Notebook on nanobody mutants against a bacterial peptidyl-prolyl cis-trans isomerase

The target is a peptidyl-prolyl cis-trans isomerase from bacteria, possibly one domain of it: MKQLLATLILVFTLACPTLAQDGPRVLIETNKGDILLALDAKTAPKTVANFLRYVESGLYNGTIFHRVIKGFMIQGGGMTGDMQPKPTQAPVINEADNGLKNKVGTIAMARTQDPHSATSQFFINVADNAFLDHKAKSPPGWGYCVFGKVIEGMDVVRAIEKVDTMAKAGHIDVPNTPVVIKRASLASDTTAGEKTSDSQKEKKK

The starting binder is a nanobody, and both chains are numbered sequentially as shown: QVQLVETGGGLVQPGGSLRLSCTASGFDVEDYSLTWYRQAPGKQRELVAVIDPDDRTYNYTDSVRGRFTISRDNTKNMVYLQMNSLKPEDTAVYYCNVAMGDSWGQGTQVTVSS

Structure prediction before any mutation:
């Protein structure tokens, strides 16, 4: 009895949290502040690879959060401030059957009604949106693929959530003042939170 | 074609009731999570209510808690918002959609005033 309790305590300290989350990190710099993402490349490998290709190509730079719905989500990464779509590559398969849930602070791929149509657009959940989760391999049941979470800057996400919105260029829920992704960039696991301008020059290839 | 048509809005006195309807075509409401939103003059759109295929409801505003009920009728392919004990702050255009949908109807105007 008492030795089983000691074994359970040991399992708690060794098994669960120490093997988590050494996946890629992405810094999204906005005119409202910075958002740091931890991506789950193990659980959503094709989705994370797709997202990182757009990060590395610079596609997200100069795009906006063009759809903001209070109490629900903030969506961006597909359009510039004049509501013009940026060109994208082929769609990525929907990995929403991976067990990740649309909880507050998670990032997921936006798409059309075709479950396998996601390209560059993503959204960040500002509530627990279980109705977006995978239920079945069917068009209504596929859900939306979570591929990471906000680890710093949830206050920035909340500030974006609360901006005034308008109809613009045939879209609704568009922020009145554009919320601009100035840059999205890969952050190193070993250099998270550490940066100087001179060190960044040294990393260029 | 996915289409959503909101009806049932109107002018009502404070304390009154309205039932909003959303007629869907191009998909079966029983298979999707359906949402009601509202947008008051000069304010951002906000999520009011959601119903999922398991008939669980979630995510409505604190000011409507206990007063608004989302439901659906799968045989008529319709979604409803029952609005009771209406207040002037409920004045808005109300919209229905599928979750994450990008096809919007014209909405239906609800005006609560004496």
């Amino acid at each position: 009895m008492k030795q089983l309790l000691a074994t359970l305590i040991l399992v708690f300290t060794l098994a669960c949290p120490t093997l988590a989350q050494d996946g890629p990190r992405v810094l999204i710099e906005t005119n409202k502040g910075d958002i740091l993402l931890a991506l789950d490349a193990k659980t959503a490998p094709k989705t994370v690879a797709n997202f990182l290709r757009y990060v590395e190509s610079g596609l997200y730079n100069g795009t906006i959060f063009h759809r903001v719905i209070k109490g629900f989500m903030i969506q961006g990464g597909g359009m510039t401030g004049d509501m013009q779509p940026k060109p994208t590559q082929a769609p990525v398969i929907n990995e929403a059957d991976n067990g990740l849930k649309n909880k507050v602070g998670t990032i997921a791929m936006a798409r059309t009604q075709d479950p396998h149509s996601a390209t560059s657009q993503f959204f960040i959940n500002v509530a627990d949106n279980a109705f977006l989760d995978h239920k079945a391999k069917s068009p209504p049941g596929w859900g939306y693929c979570v591929f990471g979470k906000v680890i710093e800057g949830m206050d920035v996400v909340r500030a974006i959530e609360k901006v005034d919105t308008m109809a613009k260029a045939g879209h609704i829920d568009v922020p009145n003042t554009p919320v601009v992704i100035k840059r999205a960039s890969l952050a190193s696991d070993t250099t998270a939170g550490e940066k100087t301008s001179d060190s960044q020059k040294e990393k260029k290839k | 074609q996915v289409q959503l048509v909101e009806t049932g809005g109107g002018l009502v006195q404070p304390g009154g009731s309205l039932r909003l309807s959303c007629t869907a075509s191009g998909f079966d409401v029983e298979d999707y999570s359906l949402t009601w939103y509202r947008q008051a003059p000069g304010k951002q759109r906000e999520l009011v209510a959601v119903i999922d295929p398991d008939d669980r409801t979630y995510n409505y505003t604190d000011s409507v808690r206990g007063r608004f009920t989302i439901s659906r009728d799968n045989t008529k392919n319709m979604v409803y918002l029952q609005m009771n004990s209406l207040k002037p702050e409920d004045t808005a255009v109300y919209y229905c959609n599928v979750a994450m949908g990008d096809s919007w109807g014209q909405g239906t105007q609800v005006t609560v005033s004496s």

Everything here, structures and outcomes alike, is computed from a model's view of the interface; nothing is measured.

The first mutant carries S33L, in CDR1 of the binder. Under S33L, the interface with the target is predicted to become far weaker. In the starting binder, Ser33 is a small side chain resting against Phe131, on a helix of the target. With leucine there, the model no longer places the residue with any confidence, so its new contacts cannot be read. Leucine is much bulkier than serine, and crowding against Phe131 is a plausible reason. The running best keeps Ser33.

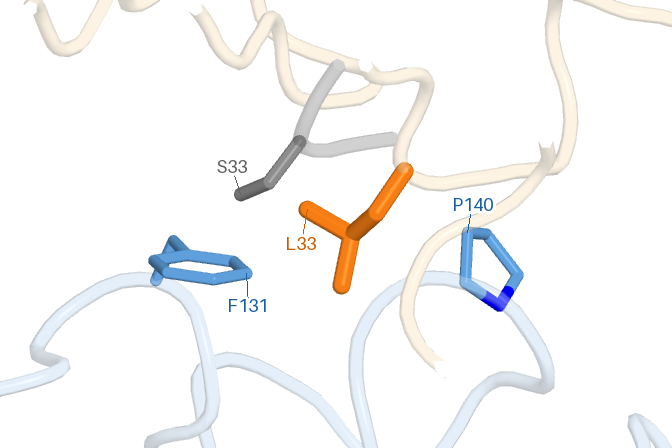
Close-up of S33L near target residues Phe131 and Pro140, with the old side chain in gray, the new one in orange and the target in blue. The close-ups each come from a single predicted structure, whose polar contacts are dashed; a bond that most other predictions lack is treated as absent in the text.

The next mutant carries V50I, in CDR2. V50I is likely, relative to the running best, detrimental to binding the target. Val50 lies against the target's Phe131, and Ile50 does the same, so the contacts do not explain the loss. Isoleucine is slightly larger than valine, and perhaps this spot has no room for the extra carbon. Val50 stays.

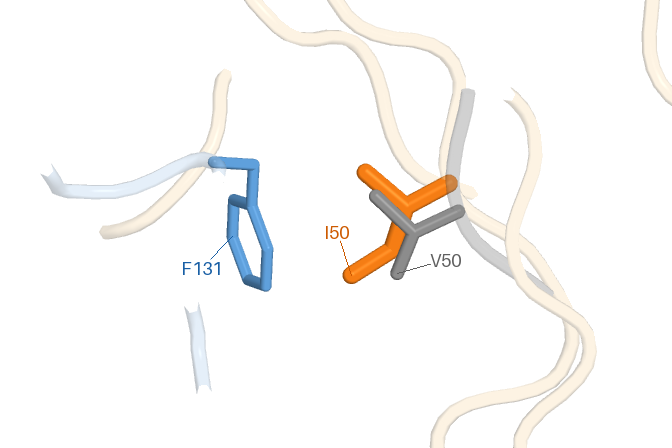
Close-up of V50I beside target residue Phe131.

The next mutant carries A99P, in CDR3. The A99P form of the binder is predicted to grip the target more tightly. Ala99 already touches Phe131 of the target. Pro99 keeps that contact, and its backbone adds a hydrogen bond to Tyr144, on a target loop. Proline is also more rigid than alanine, which may help hold the loop in a binding shape. A99P is carried forward, and the running best now has Pro99.

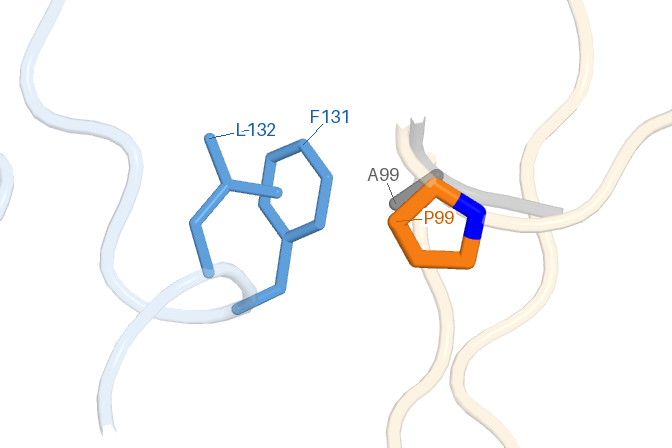
Close-up of A99P near target residues Phe131 and Leu132.

The next mutant carries D102E, also in CDR3. Probably, D102E leaves the binder binding the target about as tightly as before. Asp102 only grazes Arg67, on a strand of the target, and Glu102 makes similarly slight contact with Arg67 and Gln75. The negative charge is the same and the side chain is only a little longer, which fits a prediction of little change. The running best keeps Asp102.

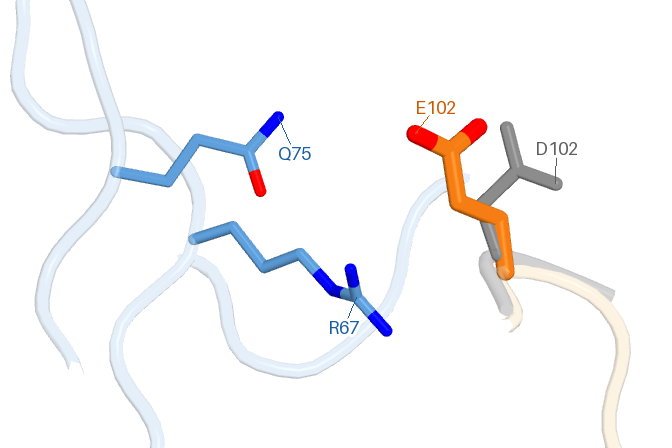
Close-up of D102E near target residues Arg67 and Gln75.

The next mutant combines D31N and S33N in CDR1 with P99A in CDR3. The D31N, S33N, P99A variant probably binds much less strongly. Asn31 still touches the target's Pro140, as Asp31 does. Asn33 stays against Phe131, and its side chain even gains a hydrogen bond to that residue's backbone. Ala99 keeps its contact with Phe131 but loses the backbone hydrogen bond to Tyr144. Elsewhere, the binder's Leu47 loses Phe131, and its Arg56 comes close to Lys135, a residue of like charge. Because A99P is favored on its own, undoing it may supply part of the loss, but the shares of D31N and S33N stay unresolved. None of the three is kept.

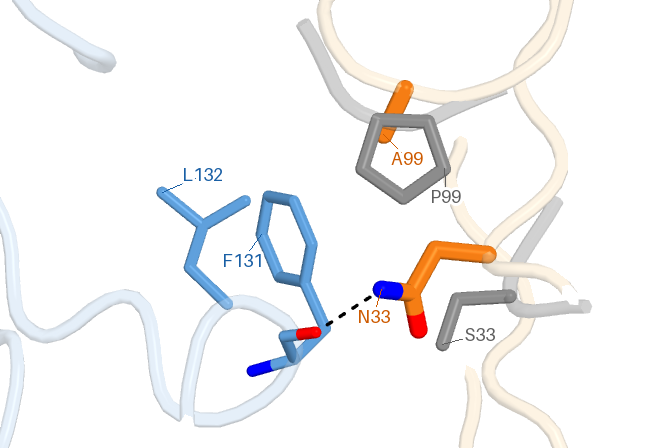
Close-up of S33N and P99A near target residues Phe131 and Leu132.

The next mutant carries P99V, at the same CDR3 position. In the presence of P99V, binding to the target is predicted to be diminished. Val99 touches both Phe131 and Leu132 of the target, yet the backbone hydrogen bond to Tyr144 is gone, and Leu47 again loses Phe131. Valine is greasy enough for this surface but lacks proline's ring, so the rigidity of proline may matter more here than added greasy contact. Pro99 stays.

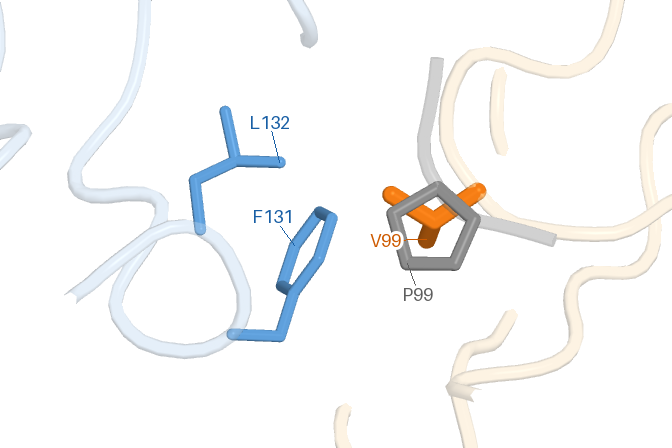
Close-up of P99V near target residues Phe131 and Leu132.

The next mutant combines P53I and R56T, both in CDR2, with G101S in CDR3. Under P53I, R56T and G101S together, the interface with the target is predicted to become stronger. Pro53 has no lasting contact with the target, while Ile53 lightly touches Pro140 and Gly141. Neither Arg56 nor Thr56 holds a steady contact. Ser101 keeps the backbone hydrogen bond to Arg67 that Gly101 makes. Around them, Glu46 of the binder settles against Lys70 of the target, Leu47 gains a backbone-to-backbone hydrogen bond with Lys70, and Asp52 reaches Phe131; Tyr60 gives up a hydrogen bond to Asn129. Removing the positive charge of Arg56 may ease matters near the target's Lys135, but nothing isolates that effect. All three mutations are carried forward.

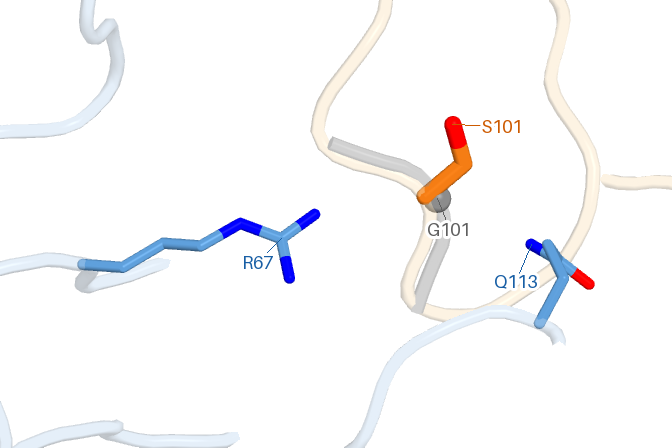
Close-up of G101S near target residues Arg67 and Gln113.

The next mutant combines Y32W in CDR1 with M100W and S101N in CDR3. Together, Y32W, M100W and S101N are likely, relative to the running best, strongly detrimental to binding the target. Trp32 keeps Pro140 and adds Gln113 and Pro139. The losses are in CDR3. Met100 sits among Phe72, Met73, Phe123, Leu132 and Tyr144 of the target and makes a backbone hydrogen bond to Arg67; Trp100 has none of this and rests only on Gln113. Asn101 also loses its backbone hydrogen bond to Arg67. Tryptophan is probably too large for the place methionine fills, though the trio cannot be separated. The running best is unchanged.

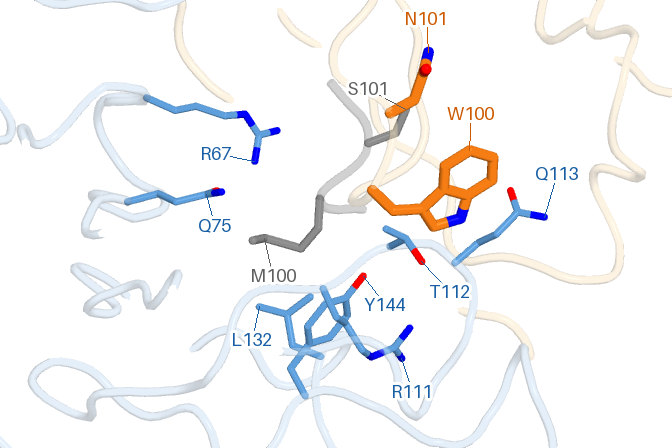
Close-up of M100W and S101N near target residues Arg67, Gln75, Arg111, Thr112, Gln113, Leu132 and Tyr144.

The next mutant combines S33A and L34M in CDR1 with D102E in CDR3. The S33A, L34M, D102E form of the binder is predicted to grip the target more tightly. In the running best Ser33 only skims Phe131, and Ala33 sits firmly against it. Residue 34 has no steady contact with the target as leucine or as methionine. Asp102 barely reaches Arg67, while Glu102 lies against it, and the side chain of Gln44 gains a hydrogen bond to the backbone of Lys162. Tyr37 loses its contact with Phe72. A small nonpolar side chain suits Phe131, and a longer acid suits the positive Arg67, but which mutation matters most is unknown. All three are carried forward.

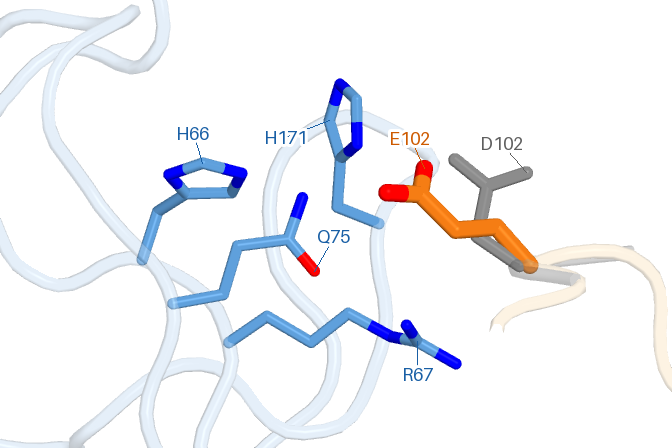
Close-up of D102E near target residues His66, Arg67, Gln75 and His171.

The next mutant carries T56I, in CDR2. Probably, T56I leaves the binder binding the target about as tightly as before. Neither Thr56 nor Ile56 has a steady contact with the target. A side chain that does not reach the surface can plausibly change from polar to greasy at little cost. The running best keeps Thr56.

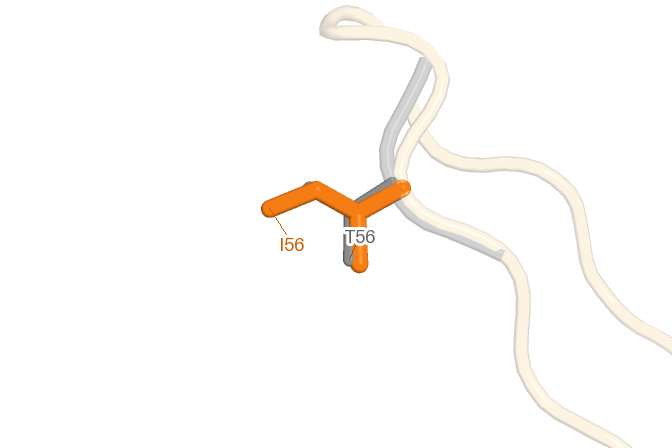
Close-up of T56I, with no target residue close enough to be drawn.

The next mutant carries D52K, in CDR2. The D52K variant probably binds far less strongly. Asp52 lies against Phe131 and forms a salt bridge with Lys135, on a target loop. Lys52 only brushes Phe131, and the salt bridge is gone. The side chain of Gln44 also loses its hydrogen bond to the backbone of Lys162. Placing a positive charge where a negative one met Lys135 most likely turns attraction into repulsion. Asp52 stays.

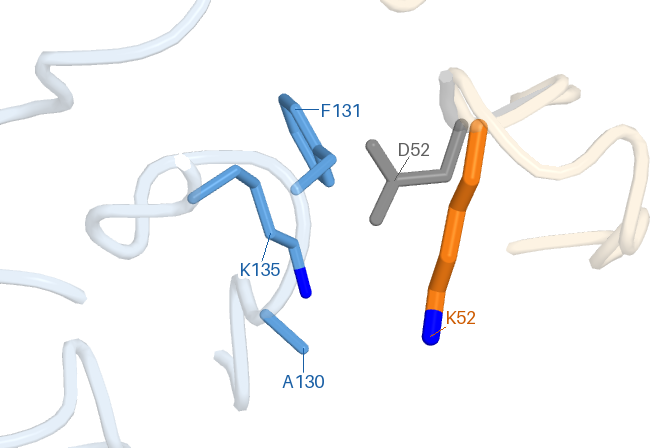
Close-up of D52K near target residues Ala130, Phe131 and Lys135.

The next mutant combines D31Y in CDR1, D52F in CDR2 and S101L in CDR3. In the presence of D31Y, D52F and S101L, binding to the target is predicted to be greatly diminished. In the running best, Asp31 touches Pro140, Asp52 pairs with Lys135, and the backbone of Ser101 hydrogen-bonds to Arg67. None of the three replacements is placed reliably by the model, so their own contacts cannot be judged. All three are larger and greasier, and phenylalanine cannot replace the charge of Asp52, which may be part of the cause. The running best stands.

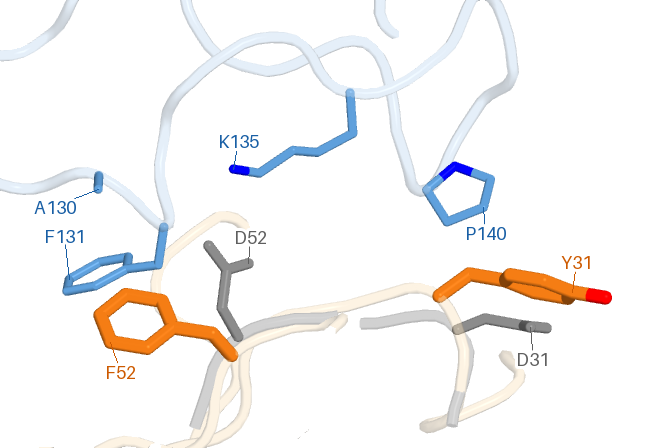
Close-up of D31Y and D52F near target residues Ala130, Phe131, Lys135 and Pro140.

The next mutant combines D52P and Y58F with E102D. Under D52P, Y58F and E102D, the interface with the target is predicted to become weaker. Pro52 has no steady contact, so both Phe131 and the salt bridge to Lys135 are lost. Tyr58 only skims Ala130, and Phe58 reaches nothing lasting. Asp102 falls back to grazing Arg67. Ala33 also leaves Phe131, and Tyr60 loses Ala127 along with its side chain's hydrogen bond to the backbone of Asp128. Losing the charge at position 52 is a likely contributor, but the three are not separated. None is kept.

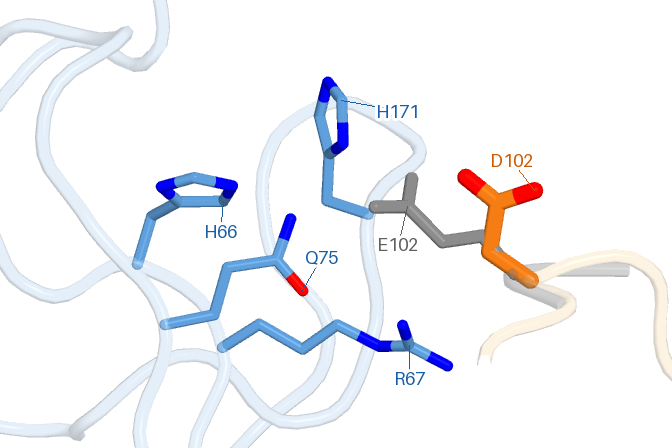
Close-up of E102D near target residues His66, Arg67, Gln75 and His171.

The next mutant combines D52M and I53F in CDR2 with S101R in CDR3. Together, D52M, I53F and S101R are likely, relative to the running best, strongly detrimental to binding the target. Met52 rests on Ala130 and Phe131 but cannot form the salt bridge with Lys135. Phe53 lies against Lys135, where Ile53 lightly touches Lys135, Pro140 and Gly141. Arg101 keeps the backbone hydrogen bond to Arg67, though it adds a positive charge close to another. Gln44 loses the backbone of Lys162. The missing acid at position 52 is again a plausible part of the loss. The running best is unchanged.

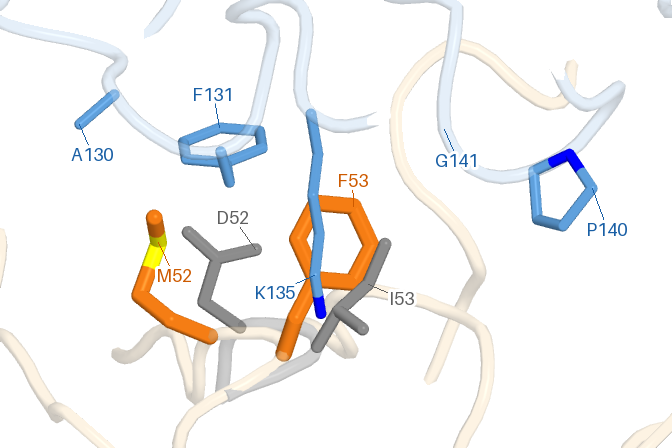
Close-up of D52M and I53F near target residues Ala130, Phe131, Lys135, Pro140 and Gly141.

The next mutant combines Y32I, D52E and S101R. The Y32I, D52E, S101R form of the binder is predicted to grip the target far less tightly. Ile32 still touches Pro140, Glu52 keeps both Phe131 and the salt bridge to Lys135, and Arg101 keeps its backbone hydrogen bond to Arg67. Several contacts even appear, among them Thr35 on Phe131 and Tyr37 on Phe72, while Gln44 loses the backbone of Lys162. These contacts do not explain so large a drop. Arginine beside the target's Arg67 is one possible cause, by like charge. None of the three is carried forward.

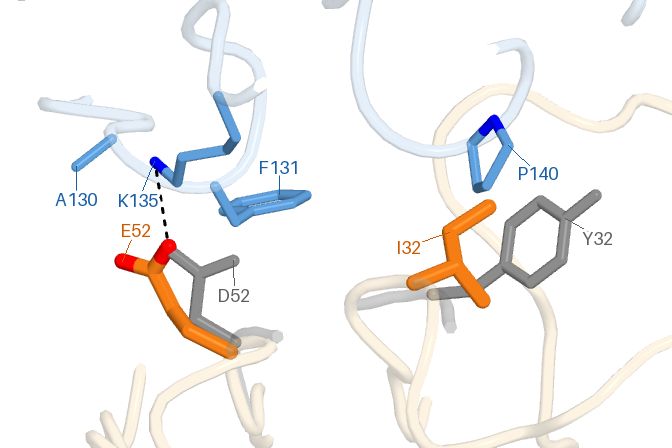
Close-up of Y32I and D52E near target residues Ala130, Phe131, Lys135 and Pro140.

The next mutant combines Y32M, D52Y and S101V. Probably, Y32M, D52Y and S101V leave the binder binding the target far less tightly. Met32 keeps Pro140, and Val101 keeps the backbone hydrogen bond to Arg67. Tyr52 covers Ala130 and Phe131 but gives up the salt bridge to Lys135. Glu102 gains a hydrogen bond to His171, while Gln44 loses the backbone of Lys162 and Arg45 no longer rests on Asp173. An aromatic ring at position 52 offers surface but no charge for Lys135, which may contribute. The running best stands.

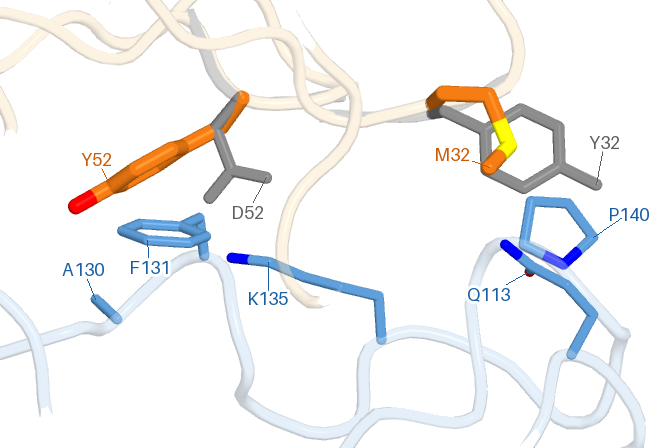
Close-up of Y32M and D52Y near target residues Gln113, Ala130, Phe131, Lys135 and Pro140.

The next mutant combines A33M, I53S and S101E. The A33M, I53S, S101E variant probably binds far less strongly. Met33 still touches Phe131, Ser53 rests on Pro140, and Glu101 keeps its backbone hydrogen bond to Arg67. The visible losses are in the framework: Gln44 loses the backbone of Lys162, Arg45 its backbone-to-backbone hydrogen bond with Lys70, and Glu46 its contact with Lys70. Methionine is much larger than alanine and may crowd Phe131, but the contacts at the mutated positions do not account for the result. The running best is unchanged.

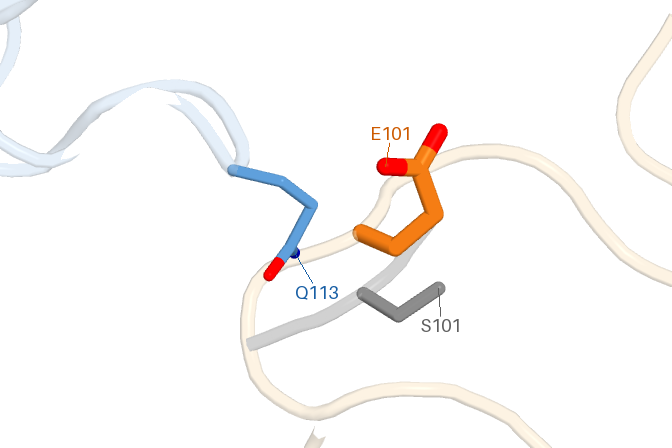
Close-up of S101E near target residue Gln113.

The next mutant carries S101P, alone. In the presence of S101P, binding to the target is predicted to be greatly diminished. Pro101 loses the backbone hydrogen bond to Arg67 and rests on Thr112 and Gln113 instead. Its neighbors shift: Pro99 now bonds to Arg67 and Met100 to Tyr144 through their backbones, and Glu102 forms a salt bridge with Arg67. Even so, Tyr32 leaves Pro140 and Arg45 loses both Lys70 and Asp173. Proline's rigid ring probably forces a different loop shape. Ser101 stays.

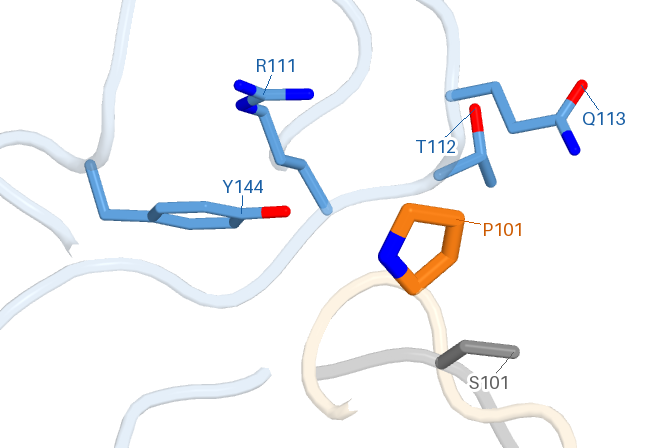
Close-up of S101P near target residues Arg111, Thr112, Gln113 and Tyr144.

The overall best is therefore the mutant reached with S33A, L34M and D102E, which also carries A99P, P53I, R56T and G101S. It is predicted to bind far more strongly than the starting binder, and the model is confident of its interface: QVQLVETGGGLVQPGGSLRLSCTASGFDVEDYAMTWYRQAPGKQRELVAVIDIDDTTYNYTDSVRGRFTISRDNTKNMVYLQMNSLKPEDTAVYYCNVPMSESWGQGTQVTVSS

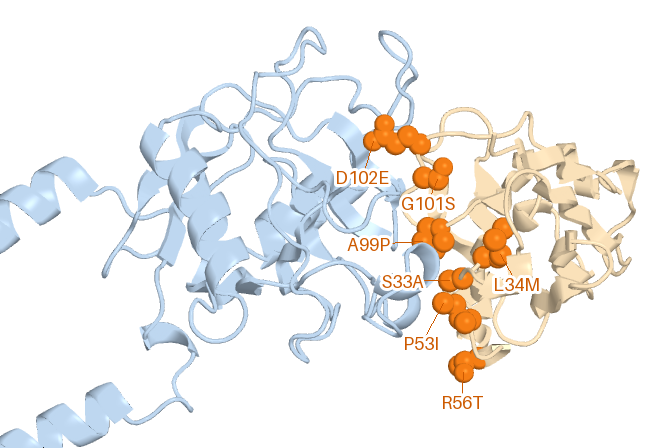
The whole final complex, with the target in pale blue, the binder in pale orange and the side chains that differ from the start as orange spheres.

What the predictions favor is a binder that fits closely around the target's Phe131 and meets its charges with opposite ones. Position 33 wants a small side chain: leucine fails alone, asparagine and methionine appear only in weakened combinations, and alanine arrives in a favorable one. Position 50 favors valine over isoleucine, and position 99 favors proline over valine and, in the starting background, over alanine.

At position 52, an acid facing Lys135 is favored. Lysine is the clear thing to avoid; the uncharged replacements and glutamate all come in weakened combinations, so their own effects are less certain. Glutamate at 102 suits Arg67, though its advantage over aspartate is unproven, since that swap alone changes little in an earlier background. Position 101 favors serine with its backbone bonded to Arg67. Proline there is costly by itself, and the other replacements for serine appear only in combinations that fare badly.

Methionine at 100 fills a greasy site lined by Phe72, Met73, Phe123 and Tyr144, and tryptophan looks too big for it, with the doubt that it is tried only in company. Tyr32 rests on Pro140, and no combination replacing it does well. Position 56 makes no steady contact and tolerates threonine or isoleucine. In the framework, Gln44 at Lys162, Arg45 at Asp173 and Glu46 at Lys70 are never mutated here, but they supply polar and charged contacts that seem worth keeping.